Bacterial translation initiation factor IF-1 is a small protein whose surface mixes charged side chains, hydrophobic ones and polar backbone. A binder has to displace water from that surface while compensating the polar groups it covers. The binder here is a nanobody, examined as a ranked series of mutants, each compared with the best design so far, called the parent sequence. All structures, and every gain, loss or lack of change in binding, are computed rather than measured.

Target sequence: MAKEAKIRVEGKVLKVNHDVYEVELPNKAIIMAHVSGQMRMNVIRILPGDTVVVEMSPYDLKRGRITYRK

Starting nanobody: QLQLVESGGGLVQAGGSLRLSCTASGFTGAMGWFRQGPGKEREFVASIIWKLGITYYADSVKGRFTISRDNAKNTLYLQMNSLKSEDTAVYYCAADKNFIVDDIRAPSGYSYWGKGTRVTVSS

This is the structural model for those sequences.
């Protein structure tokens, strides 16, 4: 069974504005991300400076979903 | 279904250069190069997240090897400079439609593999 196309990369959180996170990727691109529903249910707090894993669609490289805080 | 075809291997003297190519038959999320020397396990060389251009290198090749891509040709390259005898191996192109950061350096992170191209570095 073929996997769906997804991009998962680590990034550094630069700013947090309510439920929107500015995340810098290793190529210096800045994307806007929201936390996953599972992270919201677990009440995981994310602060500027944290390293997170962001899941992105290869068809929308300006937005992502935070699925894990390292 | 996704097929990967490597080329560019050969015999080269130490200090020399080779460029490996790998053409993919379809969309990829991550691609990379691995190598396997005689009697050794397959080891990571370099990888790239296709859409973002983010690259990763093994410490043993950093500064000597450059991974790059040509989107129009669906082709991944590995420019190998300052080759050493320890670079002698079969080089494999690998790809996955998804990419998980912790897996980009491990063979288990890639679902599709080429048949390999042999590089021999003589002293």
């Amino acid at each position: 069974m073929a996997k769906e196309a997804k991009i998962r990369v680590e990034g550094k959180v630069l700013k947090v504005n309510h439920d929107v996170y500015e995340v810098e990727l290793p190529n210096k691109a800045i994307i806007m991300a929201h936390v996953s529903g599972q992270m919201r249910m677990n009440v995981i707090r994310i602060l500027p400076g944290d390293t997170v894993v962001v899941e992105m669609s290869p068809y929308d490289l300006k937005r992502g979903r935070i699925t894990y805080r390292k | 279904q996704l097929q990967l075809v490597e080329s560019g291997g050969g015999l080269v003297q130490a200090g020399g250069s080779l460029r490996l190519s790998c053409t993919a038959s379809g969309f990829t999320g991550a691609m990379g190069w691995f190598r396997q020397g005689p009697g050794k396990e397959r080891e990571f060389v370099a990888s790239i997240i296709w859409k973002l251009g983010i690259t990763y290198y093994a410490d043993s090749v950093k500064g000597r090897f450059t991974i790059s891509r040509d989107n129009a040709k669906n082709t991944l390259y590995l420019q190998m400079n300052s080759l050493k005898s320890e670079d002698t191996a079969v080089y494999y192109c690998a790809a996955d439609k998804n990419f998980i950061v912790d897996d980009i350096r491990a063979p288990s992170g890639y679902s599709y593999w080429g048949k390999g191209t042999r590089v021999t570095v003589s002293s």

Numbering is sequential along each chain and follows no antibody scheme.

## Mutant 1: position 52

The edit is leucine 52 to phenylalanine, in the nanobody's CDR2 loop. The starting design cannot be placed reliably on the target, so the leucine's partners are unknown. Predicted binding is reduced. Placement remains uncertain, and no contacts explain the loss.

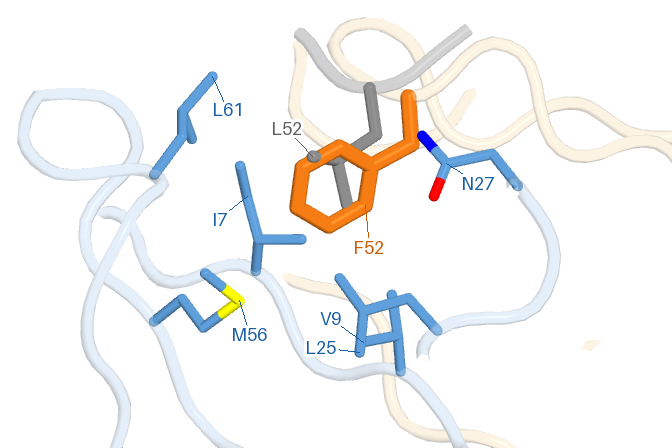
Leucine 52 to phenylalanine near target Ile7, Leu25 and Leu61, with the old side chain gray, the new one orange and target residues blue. Dashes in these pictures mark polar contacts in a single prediction; the text goes by what most predictions agree on, which may be fewer bonds.

## Mutant 2: positions 54 and 101

Isoleucine 54 to tyrosine in CDR2 is paired with valine 101 to arginine in CDR3. Neither original residue has dependable contacts. Computed binding goes down. Both replacements are larger and more polar, but the complex stays unresolved and neither edit can be singled out.

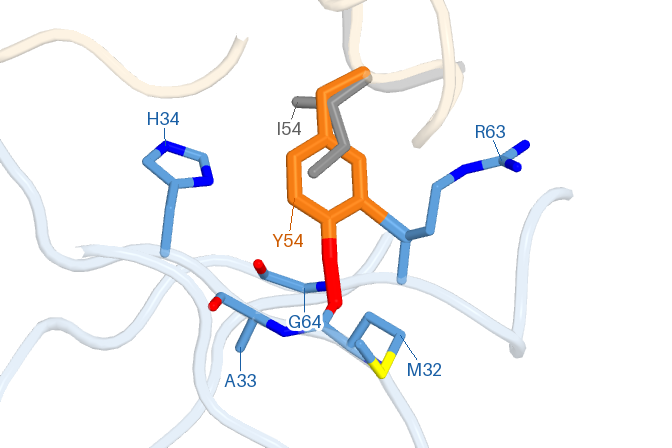
Isoleucine 54 to tyrosine near target Met32, His34 and Arg63, with the old binder laid onto the new pose.

## Mutant 3: position 99

Phenylalanine 99 to leucine trades a CDR3 aromatic ring, whose partners are uncertain, for a branched aliphatic chain. Predicted binding is essentially unchanged. Neither bulky residue yields a well-defined complex, and the parent sequence stays.

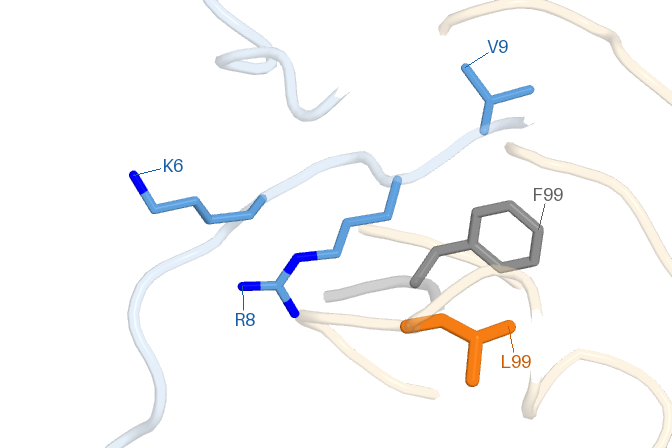
Phenylalanine 99 to leucine, with target Lys6, Arg8 and Val9.

## Mutant 4: position 111

Serine 111 to methionine lengthens a small polar residue late in CDR3 that has no established partners. Computed binding holds about level. The model still offers no trustworthy contacts, and the edit is not kept.

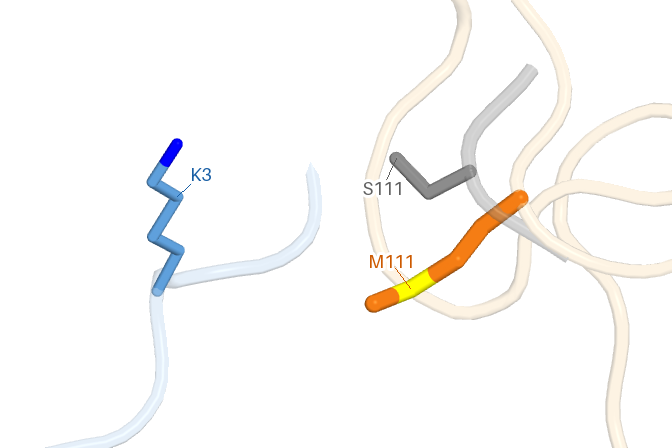
Serine 111 to methionine, with target Lys3.

## Mutant 5: positions 52 and 98

This mutant combines leucine 52 to threonine with asparagine 98 to phenylalanine, both at positions with undefined contacts. The pair is predicted to diminish binding. CDR2 loses hydrophobic surface and CDR3 loses an amide, but without a reliable structure the cause remains open.

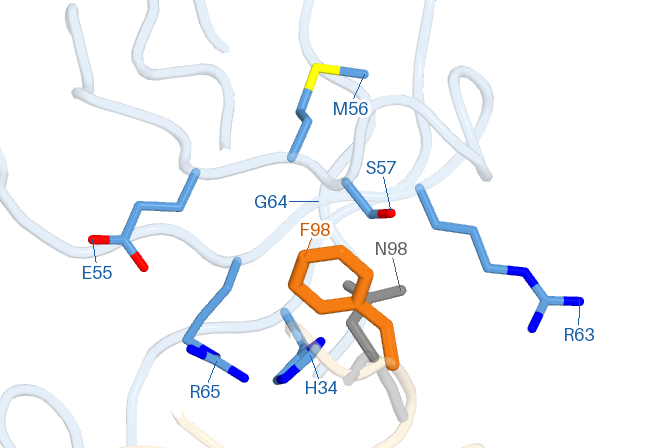
Asparagine 98 to phenylalanine near target His34, Glu55 and Arg65, with the old binder laid onto the new pose.

## Mutant 6: position 97

Lysine 97 to glutamine removes a positive charge from CDR3, again with no known partner. There is little change in predicted binding. The nanobody's placement is still unsettled, and the starting design remains the parent sequence.

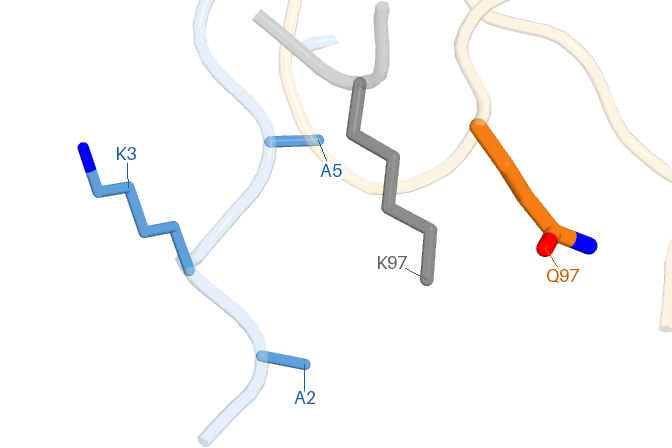
Lysine 97 to glutamine, with target Ala2, Lys3 and Ala5.

## Mutant 7: positions 99 and 101

Phenylalanine 99 to alanine comes with valine 101 to isoleucine; neither old side chain has assignable contacts. Together they are predicted to boost binding greatly, and this mutant becomes the parent sequence.

A defined interface now appears. Binder Ala99 forms backbone-to-backbone hydrogen bonds with target Lys6 and Arg8 and rests against Ile7. Binder Ile101 also pairs its backbone with that of target Arg8, and lies along Arg8, Val9 and Glu10. This resembles pairing at a β-strand edge. The small alanine probably lets the backbones approach while isoleucine adds buried surface, though their contributions are not separated here.

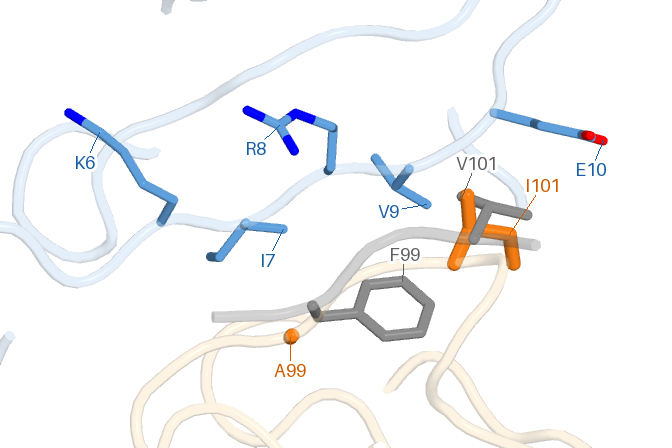
Phenylalanine 99 to alanine and valine 101 to isoleucine, with target Lys6 through Glu10.

## Mutant 8: positions 52 and 54

The edits are leucine 52 to valine and isoleucine 54 to leucine. In the parent sequence, Leu52 nestles among target Ile7, Leu25, Met56 and Leu61, and its backbone hydrogen bonds to target Asn27. Binder Ile54 touches target Pro26 and Asn27. Computed binding goes down sharply, and the complex loses definition. Valine may be too short to fill the hydrophobic patch, but this pair alone cannot show which edit is responsible.

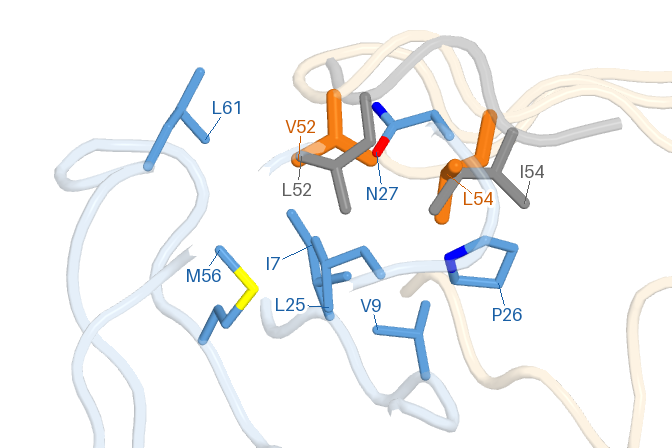
Leucine 52 to valine and isoleucine 54 to leucine, with target Ile7, Leu25, Pro26, Asn27 and Leu61.

## Mutant 9: position 98

Asparagine 98 to valine replaces a side chain that hydrogen bonds to the backbone of target Lys6. Predicted binding is greatly reduced. Valine touches target Lys3 instead, and binder Phe27 loses contact with target Pro58. The missing hydrogen bond is a likely cause, since a hydrocarbon side chain cannot replace it.

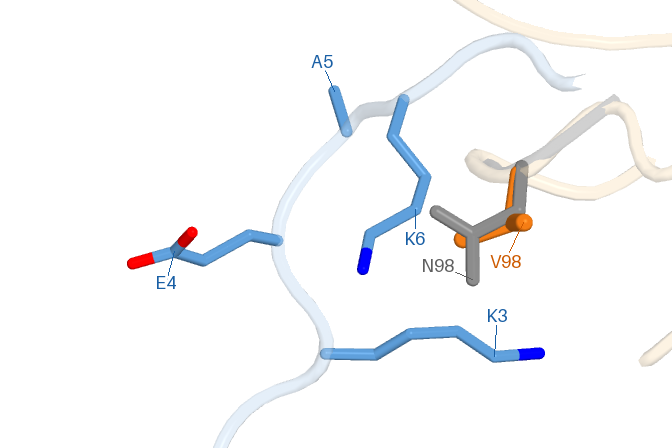
Asparagine 98 to valine, with target Lys3 through Lys6.

## Mutant 10: positions 99 and 101

Alanine 99 to leucine and isoleucine 101 to aspartate alter the residues lying along target Lys6 through Glu10. Computed binding falls steeply, leaving no reliable placement. Leucine may crowd the paired backbones, while aspartate would put a negative charge near target Val9 and Glu10. Either or both could account for the loss.

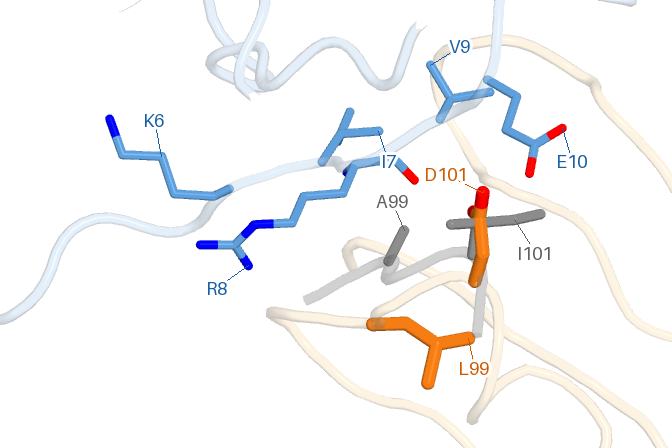
Alanine 99 to leucine and isoleucine 101 to aspartate, with target Lys6 through Glu10.

## Mutant 11: position 98

Asparagine 98 to tyrosine puts an aromatic ring in place of the amide that bonds to the target's Lys6 backbone. The edit is predicted to diminish binding severely. Tyrosine leans on target Ala5 and Lys6, but the hydrogen bond is gone. As with valine, packing seems a poor substitute for a well-placed polar group.

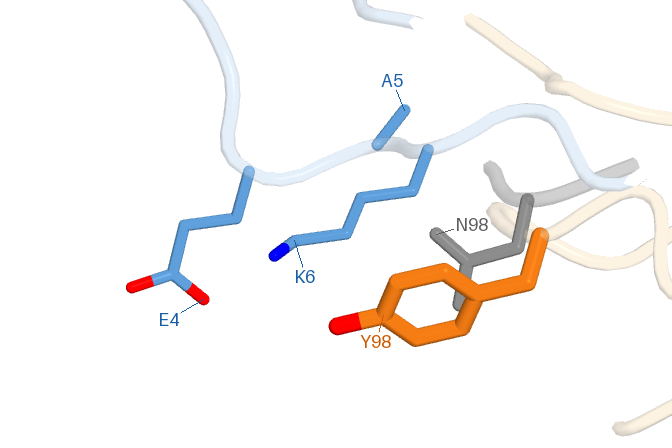
Asparagine 98 to tyrosine, with target Glu4, Ala5 and Lys6.

## Mutant 12: position 54

Isoleucine 54 to leucine, now alone, reshapes the side chain resting on target Pro26 and Asn27. Predicted binding is about the same, and the parent sequence is retained. Leucine keeps those partners; elsewhere, binder Leu52 gains target Val9, while binder Ile49 loses target Ile7 and Val9. This tolerance points to valine at position 52 as the likelier problem in mutant 8.

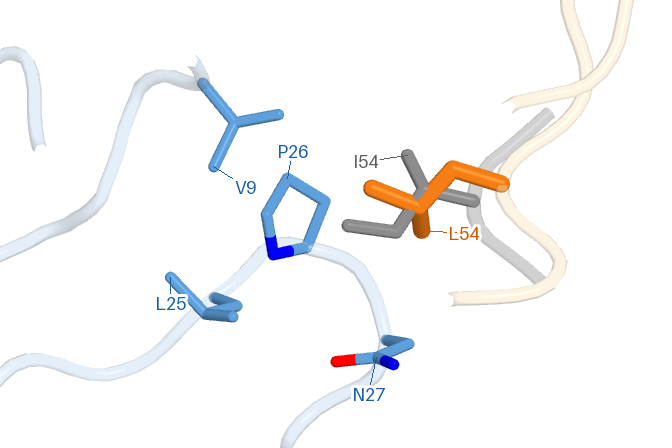
Isoleucine 54 to leucine, with target Val9, Leu25, Pro26 and Asn27.

## Mutant 13: position 103

Aspartate 103 to leucine removes a charge from a CDR3 position that makes no persistent contact with the target. Computed binding goes up, and the edit is carried forward. Leucine has no lasting target partner either, so the contacts do not explain the gain. An effect on the loop's own conformation is possible.

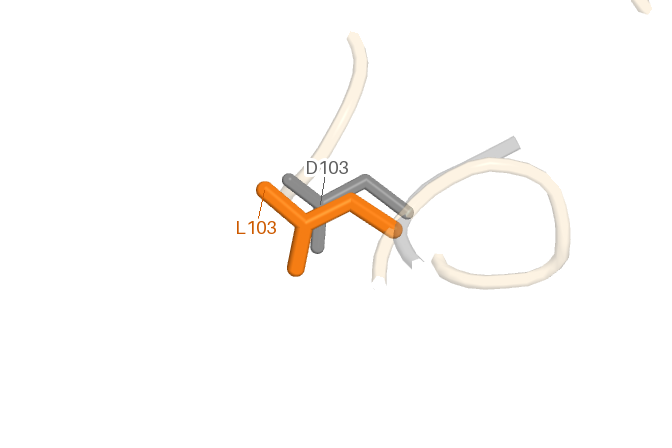
Aspartate 103 to leucine, with no target residue close enough to be drawn.

## Mutant 14: position 100

Isoleucine 100 to aspartate changes a hydrophobic residue that lies against target Arg8. Predicted binding is improved, making this the new parent sequence. Aspartate preserves the contact and adds a salt bridge to that arginine, and binder Asp102 now bridges to it too. Carboxylates complement the positive guanidinium group as isoleucine cannot, which probably accounts for the gain.

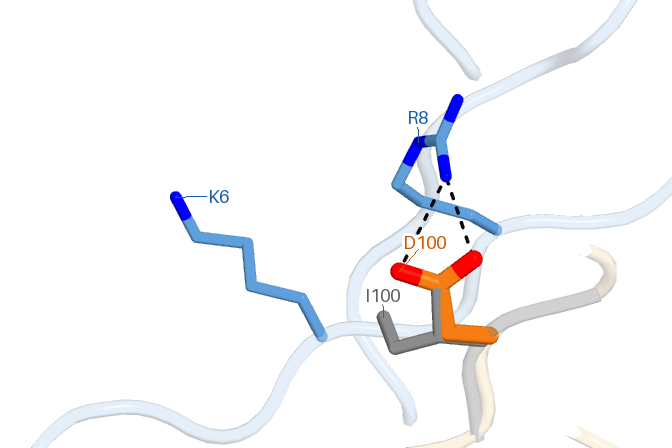
Isoleucine 100 to aspartate, with target Lys6 and Arg8.

## Mutant 15: position 104

Isoleucine 104 to alanine trims a CDR3 side chain with no consistent target partner. Predicted binding is reduced. Alanine likewise makes no sustained contact, but binder Ile49 loses touch with target Ile7. The isoleucine may therefore support the binding loops from within the nanobody.

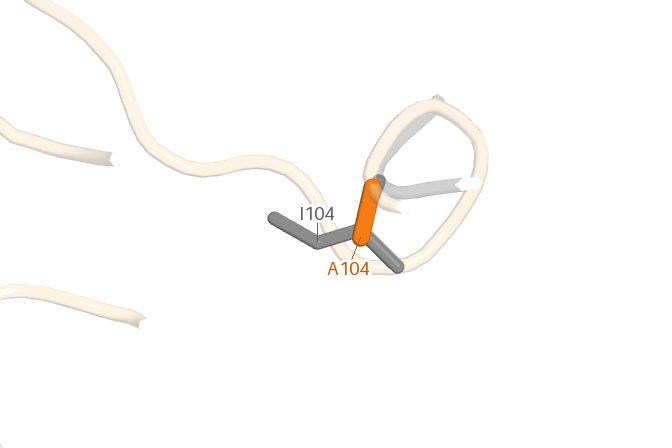
Isoleucine 104 to alanine, with no target residue near enough to show.

## Mutant 16: position 99

Alanine 99 to leucine enlarges the residue that touches target Ile7 and pairs with the backbone of Lys6 and Arg8. Computed binding goes down drastically, and the nanobody can no longer be placed with confidence. This edit alone is enough to disrupt the modelled interface, even with Ile101 present. Bulk here probably obstructs backbone pairing, which would also explain why leucine is no improvement on phenylalanine in mutant 3.

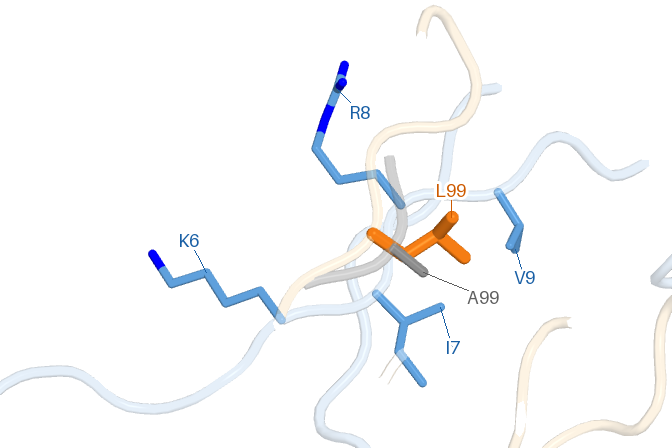
Alanine 99 to leucine, with target Lys6 through Val9.

## The resulting design and the site's preferences

Mutant 14 is the best design overall, with a confidently modelled interface and far better predicted binding than the start. It carries phenylalanine 99 to alanine, isoleucine 100 to aspartate, valine 101 to isoleucine and aspartate 103 to leucine.

Final nanobody: QLQLVESGGGLVQAGGSLRLSCTASGFTGAMGWFRQGPGKEREFVASIIWKLGITYYADSVKGRFTISRDNAKNTLYLQMNSLKSEDTAVYYCAADKNADIDLIRAPSGYSYWGKGTRVTVSS

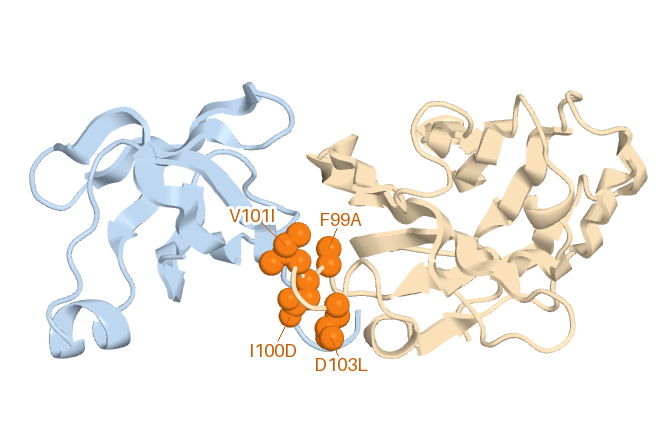
The whole final complex, with the target pale blue, the binder pale orange and side chains that differ from the start as orange spheres.

The predictions favor a CDR3 that runs along target Lys6 through Glu10, pairing backbone with backbone. On the binder, this means a hydrogen-bonding asparagine at 98, a small alanine at 99, and an aspartate at 100 that joins Asp102 around target Arg8. Hydrophobic Ile101 reaches target Val9 and Val53, although its own contribution is never isolated.

In CDR2, they favor leucine at 52 against target Ile7, Leu25 and Leu61, and either isoleucine or leucine at 54 over target Pro26 and Asn27. The rest of the interface is untested by edits: binder Phe27 meets target Ala5 and Pro58, binder Ile49 meets target Ile7 and Val9, and binder Lys51 touches target Leu61 and hydrogen bonds to the Pro58 backbone. Away from direct contact, leucine is preferred to aspartate at binder position 103, and isoleucine to alanine at 104.

The predictions argue most strongly against bulk at binder position 99 and against trading the hydrogen bond at 98 for packing. Replacing Leu52 also looks risky, since every mutant that does so has lower predicted binding, though most of those carry a second edit.